Interviewer: The target is a transposase from the Bacteroidota/Chlorobiota group, possibly just one domain of it. Its sequence is: MFPSELMEYFEISKFELLCSLETRKEYWLIEFEEKNELPHGYSSLDYESKGFIGSKLIQDFPLRGKAVYLSINKRRWRHKQTGAIIKRDFTFIADGSKFTKELSDFLKDRG

The starting design is an 80-residue minibinder: QPLYRYRQRLSFESPDPEVAREAAIEMFALMLDILRDLKRSGKLSEKTAESFLKQGRKGEKKFPELWKSFESSVEAIENQ

A model of the two together, with the target as the first chain:
Amino acid sequence: MFPSELMEYFEISKFELLCSLETRKEYWLIEFEEKNELPHGYSSLDYESKGFIGSKLIQDFPLRGKAVYLSINKRRWRHKQTGAIIKRDFTFIADGSKFTKELSDFLKDRG
Amino acid sequence: QPLYRYRQRLSFESPDPEVAREAAIEMFALMLDILRDLKRSGKLSEKTAESFLKQGRKGEKKFPELWKSFESSVEAIENQ
């Protein structure tokens, strides 16, 4: 259903069913927050949570006949002494895209 | 582009009772579809199920029978 990488590193924080007043079409908005778990190879002795970077909105395959939009909230961590910032990078977002990689690949194959 | 501007929420809080009821039915159905997919793939955790129950409980006051059915379905999925 959703990309496995998304389900592994994120939790769903909100579901919304919405209707665009411009198009009159219903759609899903599903908000995801990255789990507060340090990336592999980093220690909580050295790094602390620095909150969320900000949300990115991407489109995935429709569900139940409605468009699906995912609000992806990535975290960052900061080194307690140096201030260096770390974050995870994910492959389920197509590069520079408003789509999941799976949907982006599907659309390219169809065209 | 689904923008926050010019949108209407079709959730439990819709002032039109028929719209709110139909939105609740669709919302619970989606949640169950997601939970079944997670269970089938071996990725359904107790924490995830609790999170979905928390979201679904928002409909308990207005739609107690829909909520009860959803709650029972979540337990059934977890025990499959």

Where does it sit?

Designer: Against the target's strands, around Phe15, Leu17 and Trp28, and nearby loops carrying Met1, Phe2, Leu63 and Arg64. The binder contributes a short strand and two helices. All structures and outcomes here are computed, not measured.

Interviewer: In the binder's first helix, Ala23 grazes target Leu17 and Met31 rests on target Phe15. Is Ala23Gln + Met31Gln an upgrade or a downgrade?

Designer: A predicted downgrade. The glutamines lie against Leu17 and Phe15 respectively. Polar amides may suit this greasy surface poorly, but neither mutation can be blamed alone.

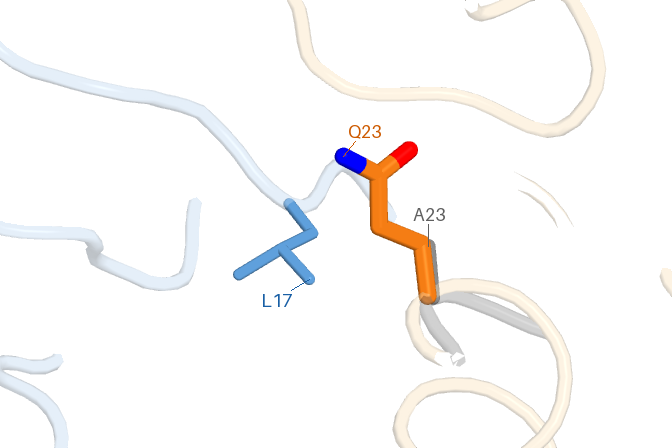
Ala23Gln beside target Leu17, with the old side chain gray, the new one orange and target residues blue. Here and below, any dashes link polar atoms that lie close in one sampled model; a bond that most other predictions lack is treated as absent in the text.

Interviewer: Binder Arg7 touches target Leu18, and Asp33 forms a salt bridge with target Arg64. Does Arg7Leu + Asp33Tyr undermine the starting design?

Designer: Yes, severely, in the predictions. The mutant has no reliable placement on the target, so contacts cannot explain why.

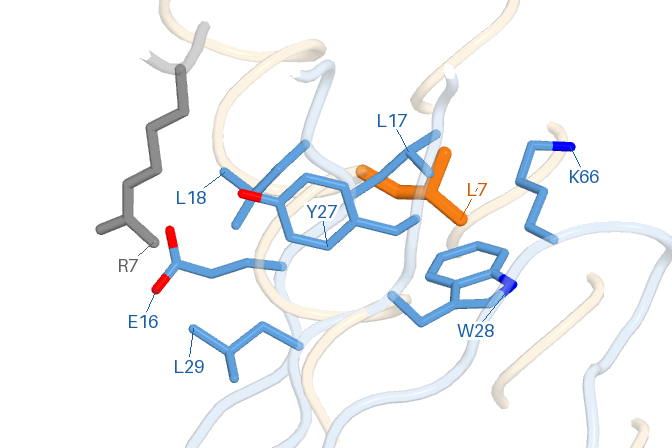
Arg7Leu laid onto the earlier pose, near target Glu16, Leu17 and Leu18.

Interviewer: Binder Leu10, just past the strand, touches target Leu17, Leu18, Cys19 and Glu26. Should Leu10Val enhance or reduce affinity?

Designer: It is expected to reduce it. Valine keeps the backbone hydrogen bond to target Leu17 but loses contact with target Glu26, probably because it is shorter.

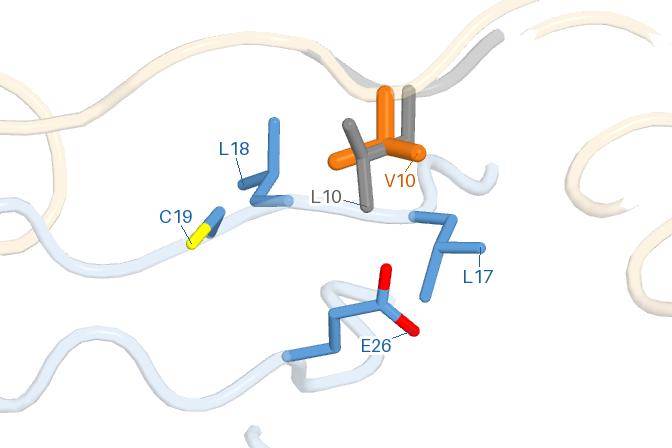
Leu10Val with target Leu17, Leu18, Cys19 and Glu26.

Interviewer: Ile34, in the binder's first helix, meets target Met1, Phe2 and Phe15. True or false: Ile34Phe weakens predicted binding.

Designer: True. The ring trades Met1 for target Leu63, and binder Glu26 loses its salt bridge to target Arg64. The extra bulk may nudge the helix.

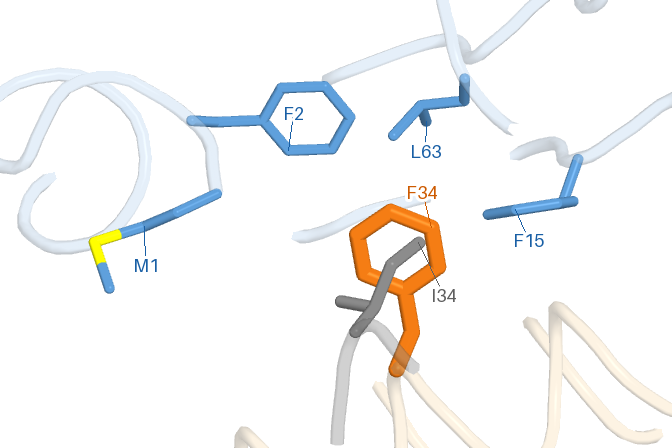
Ile34Phe among target Met1, Phe2, Phe15 and Leu63.

Interviewer: Binder Leu30, in the first helix, lies against target Trp28, Leu63 and Arg64. Ser51, in the second, brushes target Ile12. Is Leu30Asn + Ser51Arg a step up or down?

Designer: A large predicted step down. Asn30 hydrogen-bonds to target Arg64 but leaves Leu63, while Arg51 bonds to the backbone of target Ser13. Backbone hydrogen bonds from binder Tyr6 and Gln8 to target Leu21 and Cys19 disappear, as does binder Glu26's bridge to Arg64. A polar residue in a hydrophobic patch may be responsible, though the pair leaves that open.

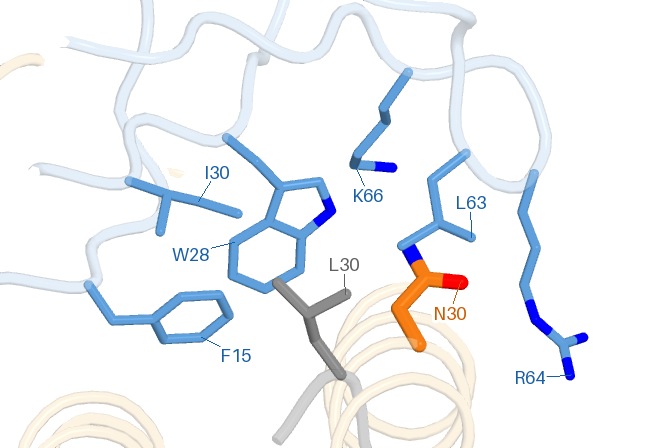
Leu30Asn near target Trp28, Leu63 and Arg64.

Interviewer: Does Ser51Lys, at that same serine by target Ile12, undermine what the design does well?

Designer: No, it is predicted to build on it, and becomes the best design so far. Lysine forms a salt bridge with target Glu11 and a hydrogen bond to Ile12's backbone. Its reach and charge apparently outweigh lost contacts from binder Leu10 to target Leu18 and binder Ile34 to target Phe15.

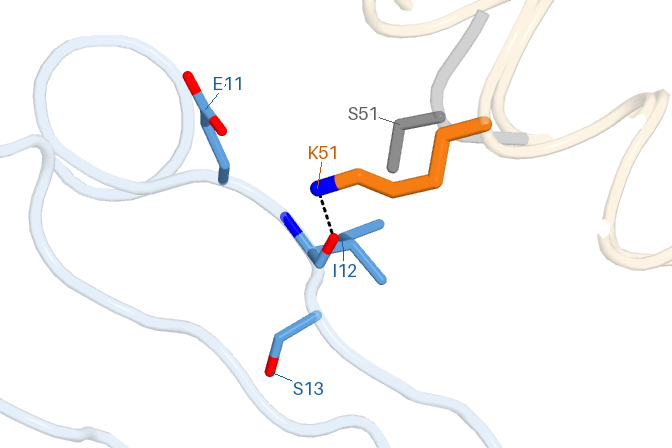
Ser51Lys with target Glu11, Ile12 and Ser13.

Interviewer: With Lys51 kept, consider binder Asp37, in the first helix, which touches target Met1 and hydrogen-bonds to its backbone. Is Asp37Tyr affinity-enhancing or affinity-reducing?

Designer: Expected to be reducing. Tyrosine still touches Met1 but bonds to target Phe2's backbone instead, and binder Ile34 regains target Phe15. A compact acid may suit the start of the target chain better.

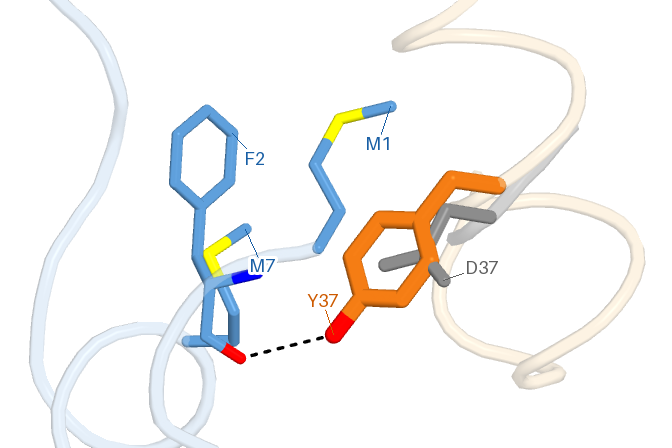
Asp37Tyr with target Met1, Phe2 and Met7.

Interviewer: Binder Glu26, in the first helix, leans on target Trp28 and bridges to Arg64 and Lys66. True or false: Glu26Gln binds less well than the best design so far.

Designer: False; predicted binding is about equal, and the mutation is not kept. Glutamine retains Trp28 but loses both bridges. A new one, from binder Lys43 to target Glu8, may compensate.

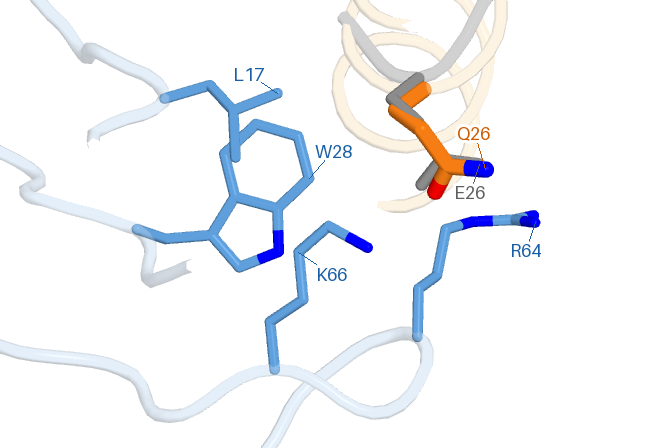
Glu26Gln with target Trp28, Arg64 and Lys66.

Interviewer: Binder Gln8 pairs backbones with target Cys19, and Asp33 pairs charges with target Arg64. Is Gln8Phe + Asp33Asn an upgrade or a downgrade?

Designer: A large predicted downgrade. No trustworthy bound arrangement emerges, leaving the cause unresolved.

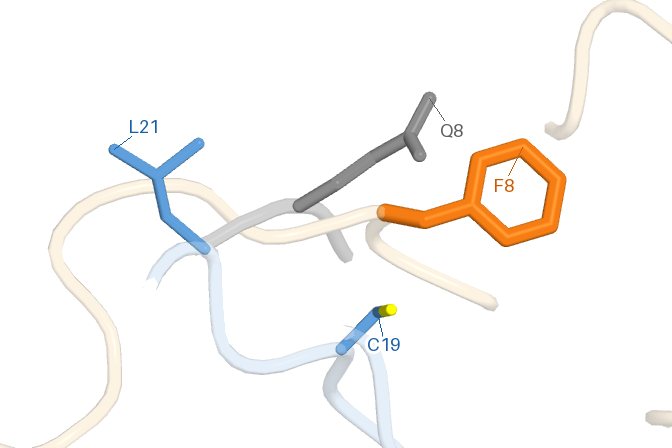
Gln8Phe with target Cys19 and Leu21.

Interviewer: Binder Arg7 sits on target Leu18, and Leu30 on target Trp28 and Leu63. Does Arg7Lys + Leu30Phe undermine the best design so far?

Designer: Yes, predicted binding falls sharply. Lysine keeps Leu18, while phenylalanine adds target Phe15 and Ile30. Binder Arg9 also comes near target Lys14, another positive charge. Crowding or repulsion could outweigh the added contacts, but neither mutation is isolated.

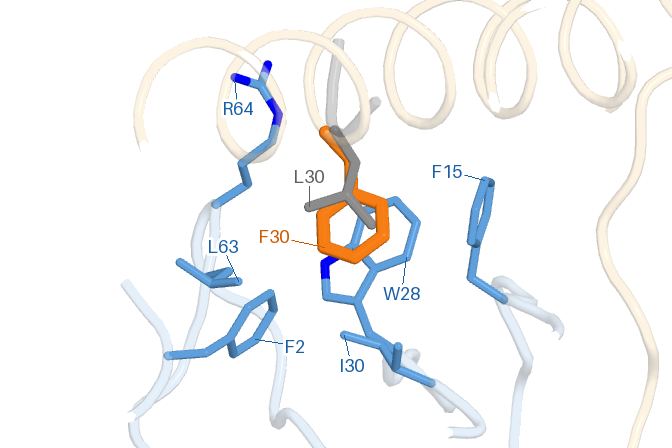
Leu30Phe among target Phe15, Trp28, Ile30 and Leu63.

Interviewer: Leu30Ala + Leu38Tyr changes that leucine and another along the helix, which touches target Met7. Should affinity rise or fall?

Designer: It is expected to rise, and both mutations join the best design so far. Ala30 keeps target Trp28 and Leu63, while Tyr38 spans target Phe2 and Met7. Binder Met27, Ile34 and Ser41 gain target Leu17, Leu63 and Met7 respectively. Perhaps alanine lets the helix settle while tyrosine covers more hydrophobic surface; the credit belongs to the pair.

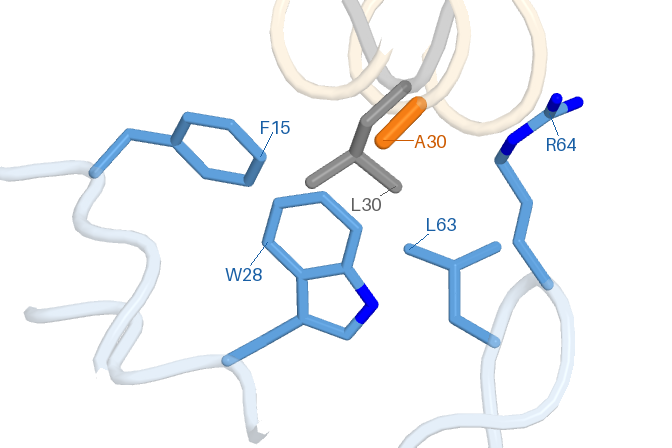
Leu30Ala with target Phe15, Trp28, Leu63 and Arg64.

Interviewer: Binder Lys47, in the second helix, only skims target Glu11. True or false: Lys47Arg weakens binding.

Designer: False; it is modelled to bind about as well, so lysine stays. Arginine bridges to Glu11, but binder Thr48 loses its hydrogen bond there and Lys51 its packing. They may be competing for one partner.

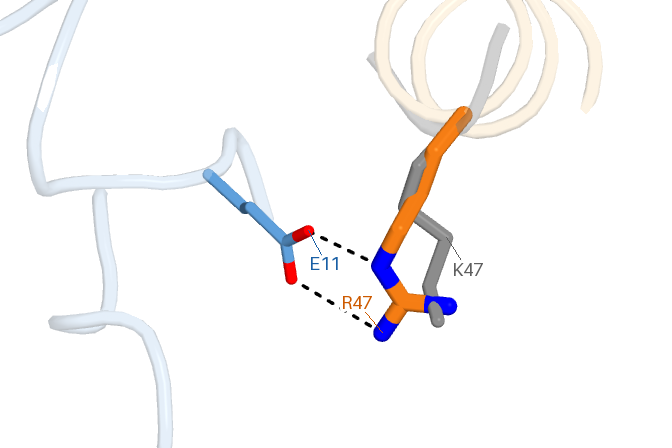
Lys47Arg beside target Glu11.

Interviewer: Ser45, in a binder loop, also hardly reaches target Glu11. Is Ser45Lys an upgrade or a downgrade?

Designer: Neither; a predicted sideways move, not carried forward. Lysine finds no lasting partner, so its charge probably adds little. Binder Met27 also loses target Trp28.

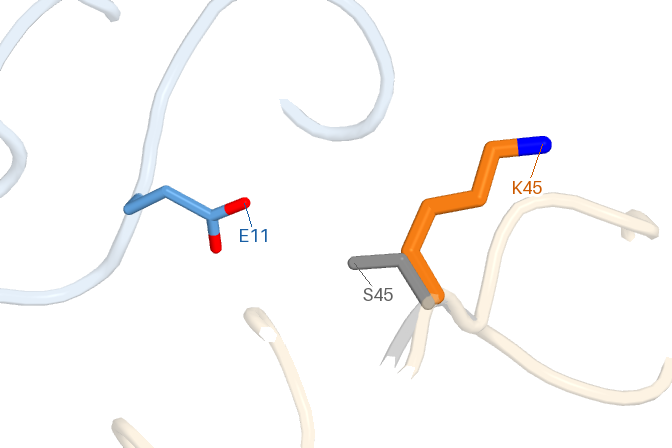
Ser45Lys beside target Glu11.

Interviewer: In the binder's opening loop, Leu3 touches target Tyr69 and Tyr4 touches target Leu57. Does Leu3Phe + Tyr4Val undermine the design?

Designer: No, it keeps pace in the predictions, without being adopted. Phe3 adds target Tyr27, while Val4 makes no stable contact. The gain and loss may cancel.

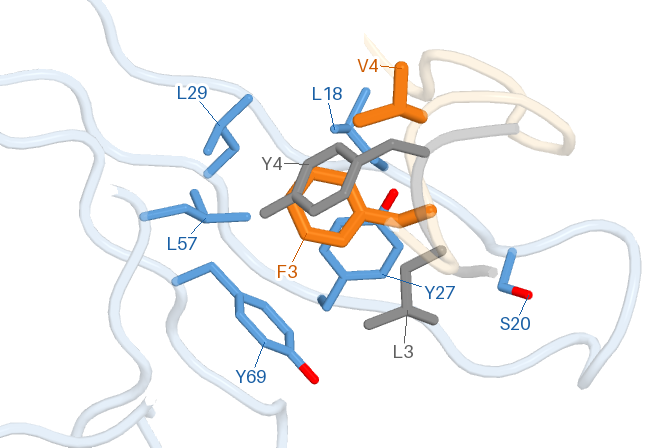
Leu3Phe + Tyr4Val near target Tyr27, Leu57 and Tyr69.

Interviewer: In the binder's first helix, Met31 meets target Phe15 and Ser41 meets target Met7. Is Met31Gln + Ser41Phe affinity-enhancing or affinity-reducing?

Designer: Expected to be neither, and it is set aside. Gln31 keeps Phe15, and Phe41 adds target Met1, but binder Asp37 loses its hold on Met1. That looks like an even exchange.

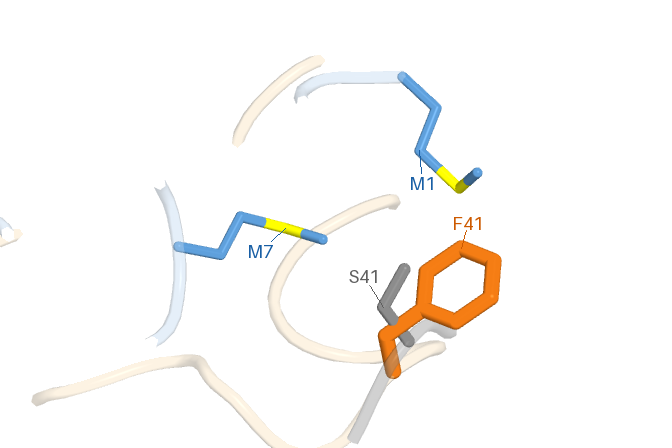
Ser41Phe with target Met1 and Met7.

Interviewer: Back to binder Tyr4, against target Leu57. True or false: with Tyr4Leu, the design no longer binds as well.

Designer: False; computed binding is about the same, and tyrosine stays. Leucine touches target Leu29 instead, suggesting a tolerant loop position.

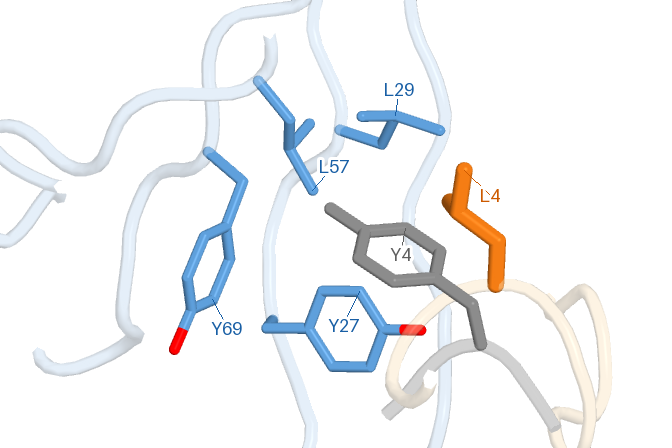
Tyr4Leu near target Leu29 and Leu57.

Interviewer: Asp33Ala replaces the binder aspartate that bridges to target Arg64. Upgrade or downgrade?

Designer: Neither, by prediction, and it is not kept. Alanine loses the bridge and just grazes target Leu63. The bridge seems dispensable here, so its loss alone may not explain the earlier double mutants at this position.

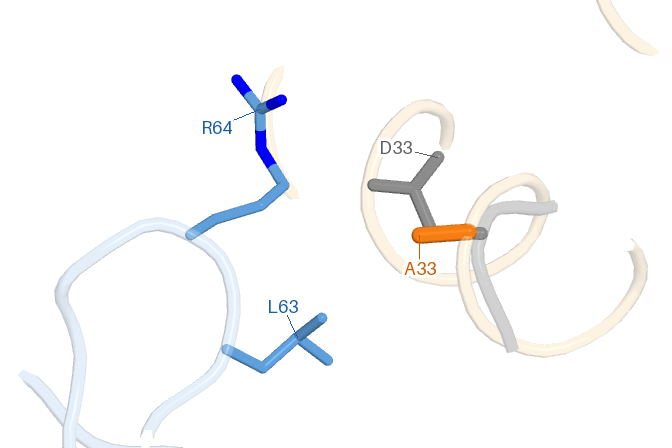
Asp33Ala with target Leu63 and Arg64.

Interviewer: Which design is best overall?

Designer: Leu30Ala + Leu38Tyr + Ser51Lys, which is predicted to bind far better than the start and has a confidently modelled interface. Its sequence is: QPLYRYRQRLSFESPDPEVAREAAIEMFAAMLDILRDYKRSGKLSEKTAEKFLKQGRKGEKKFPELWKSFESSVEAIENQ

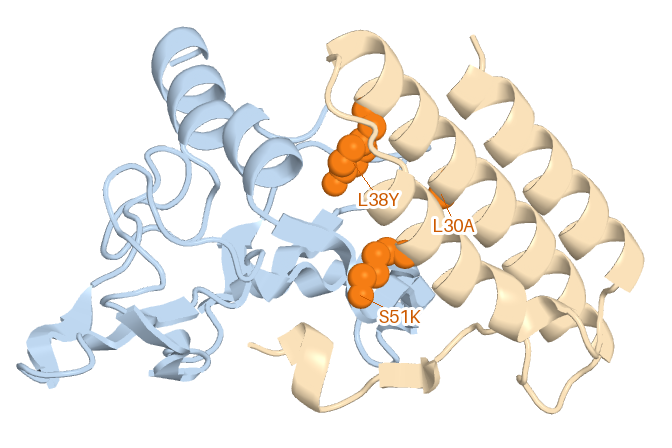
The final complex, target pale blue and binder pale orange, with side chains that differ from the start as orange spheres.

Interviewer: What does this target want from a binder?

Designer: The predictions favor backbone pairing from binder Tyr6, Gln8 and Leu10 to target Leu21, Cys19 and Leu17, with leucine's reach preferred over valine at 10. The first helix covers the target's hydrophobic face with Met27, Met31, Ile34 and the combination of small Ala30 and aromatic Tyr38, while Asp37 hydrogen-bonds to the start of the target chain. On the second helix, they favor a long, positive lysine at 51, near target Glu11.

They disfavor aromatic replacements at binder positions 34 and 37 and, on the evidence of double mutants only, asparagine or phenylalanine at 30. Either binder Glu26 or Asp33 can give up its salt bridging at little predicted cost, and the changes at loop positions 3, 4 and 45, or arginine at 47, bring no clear gain.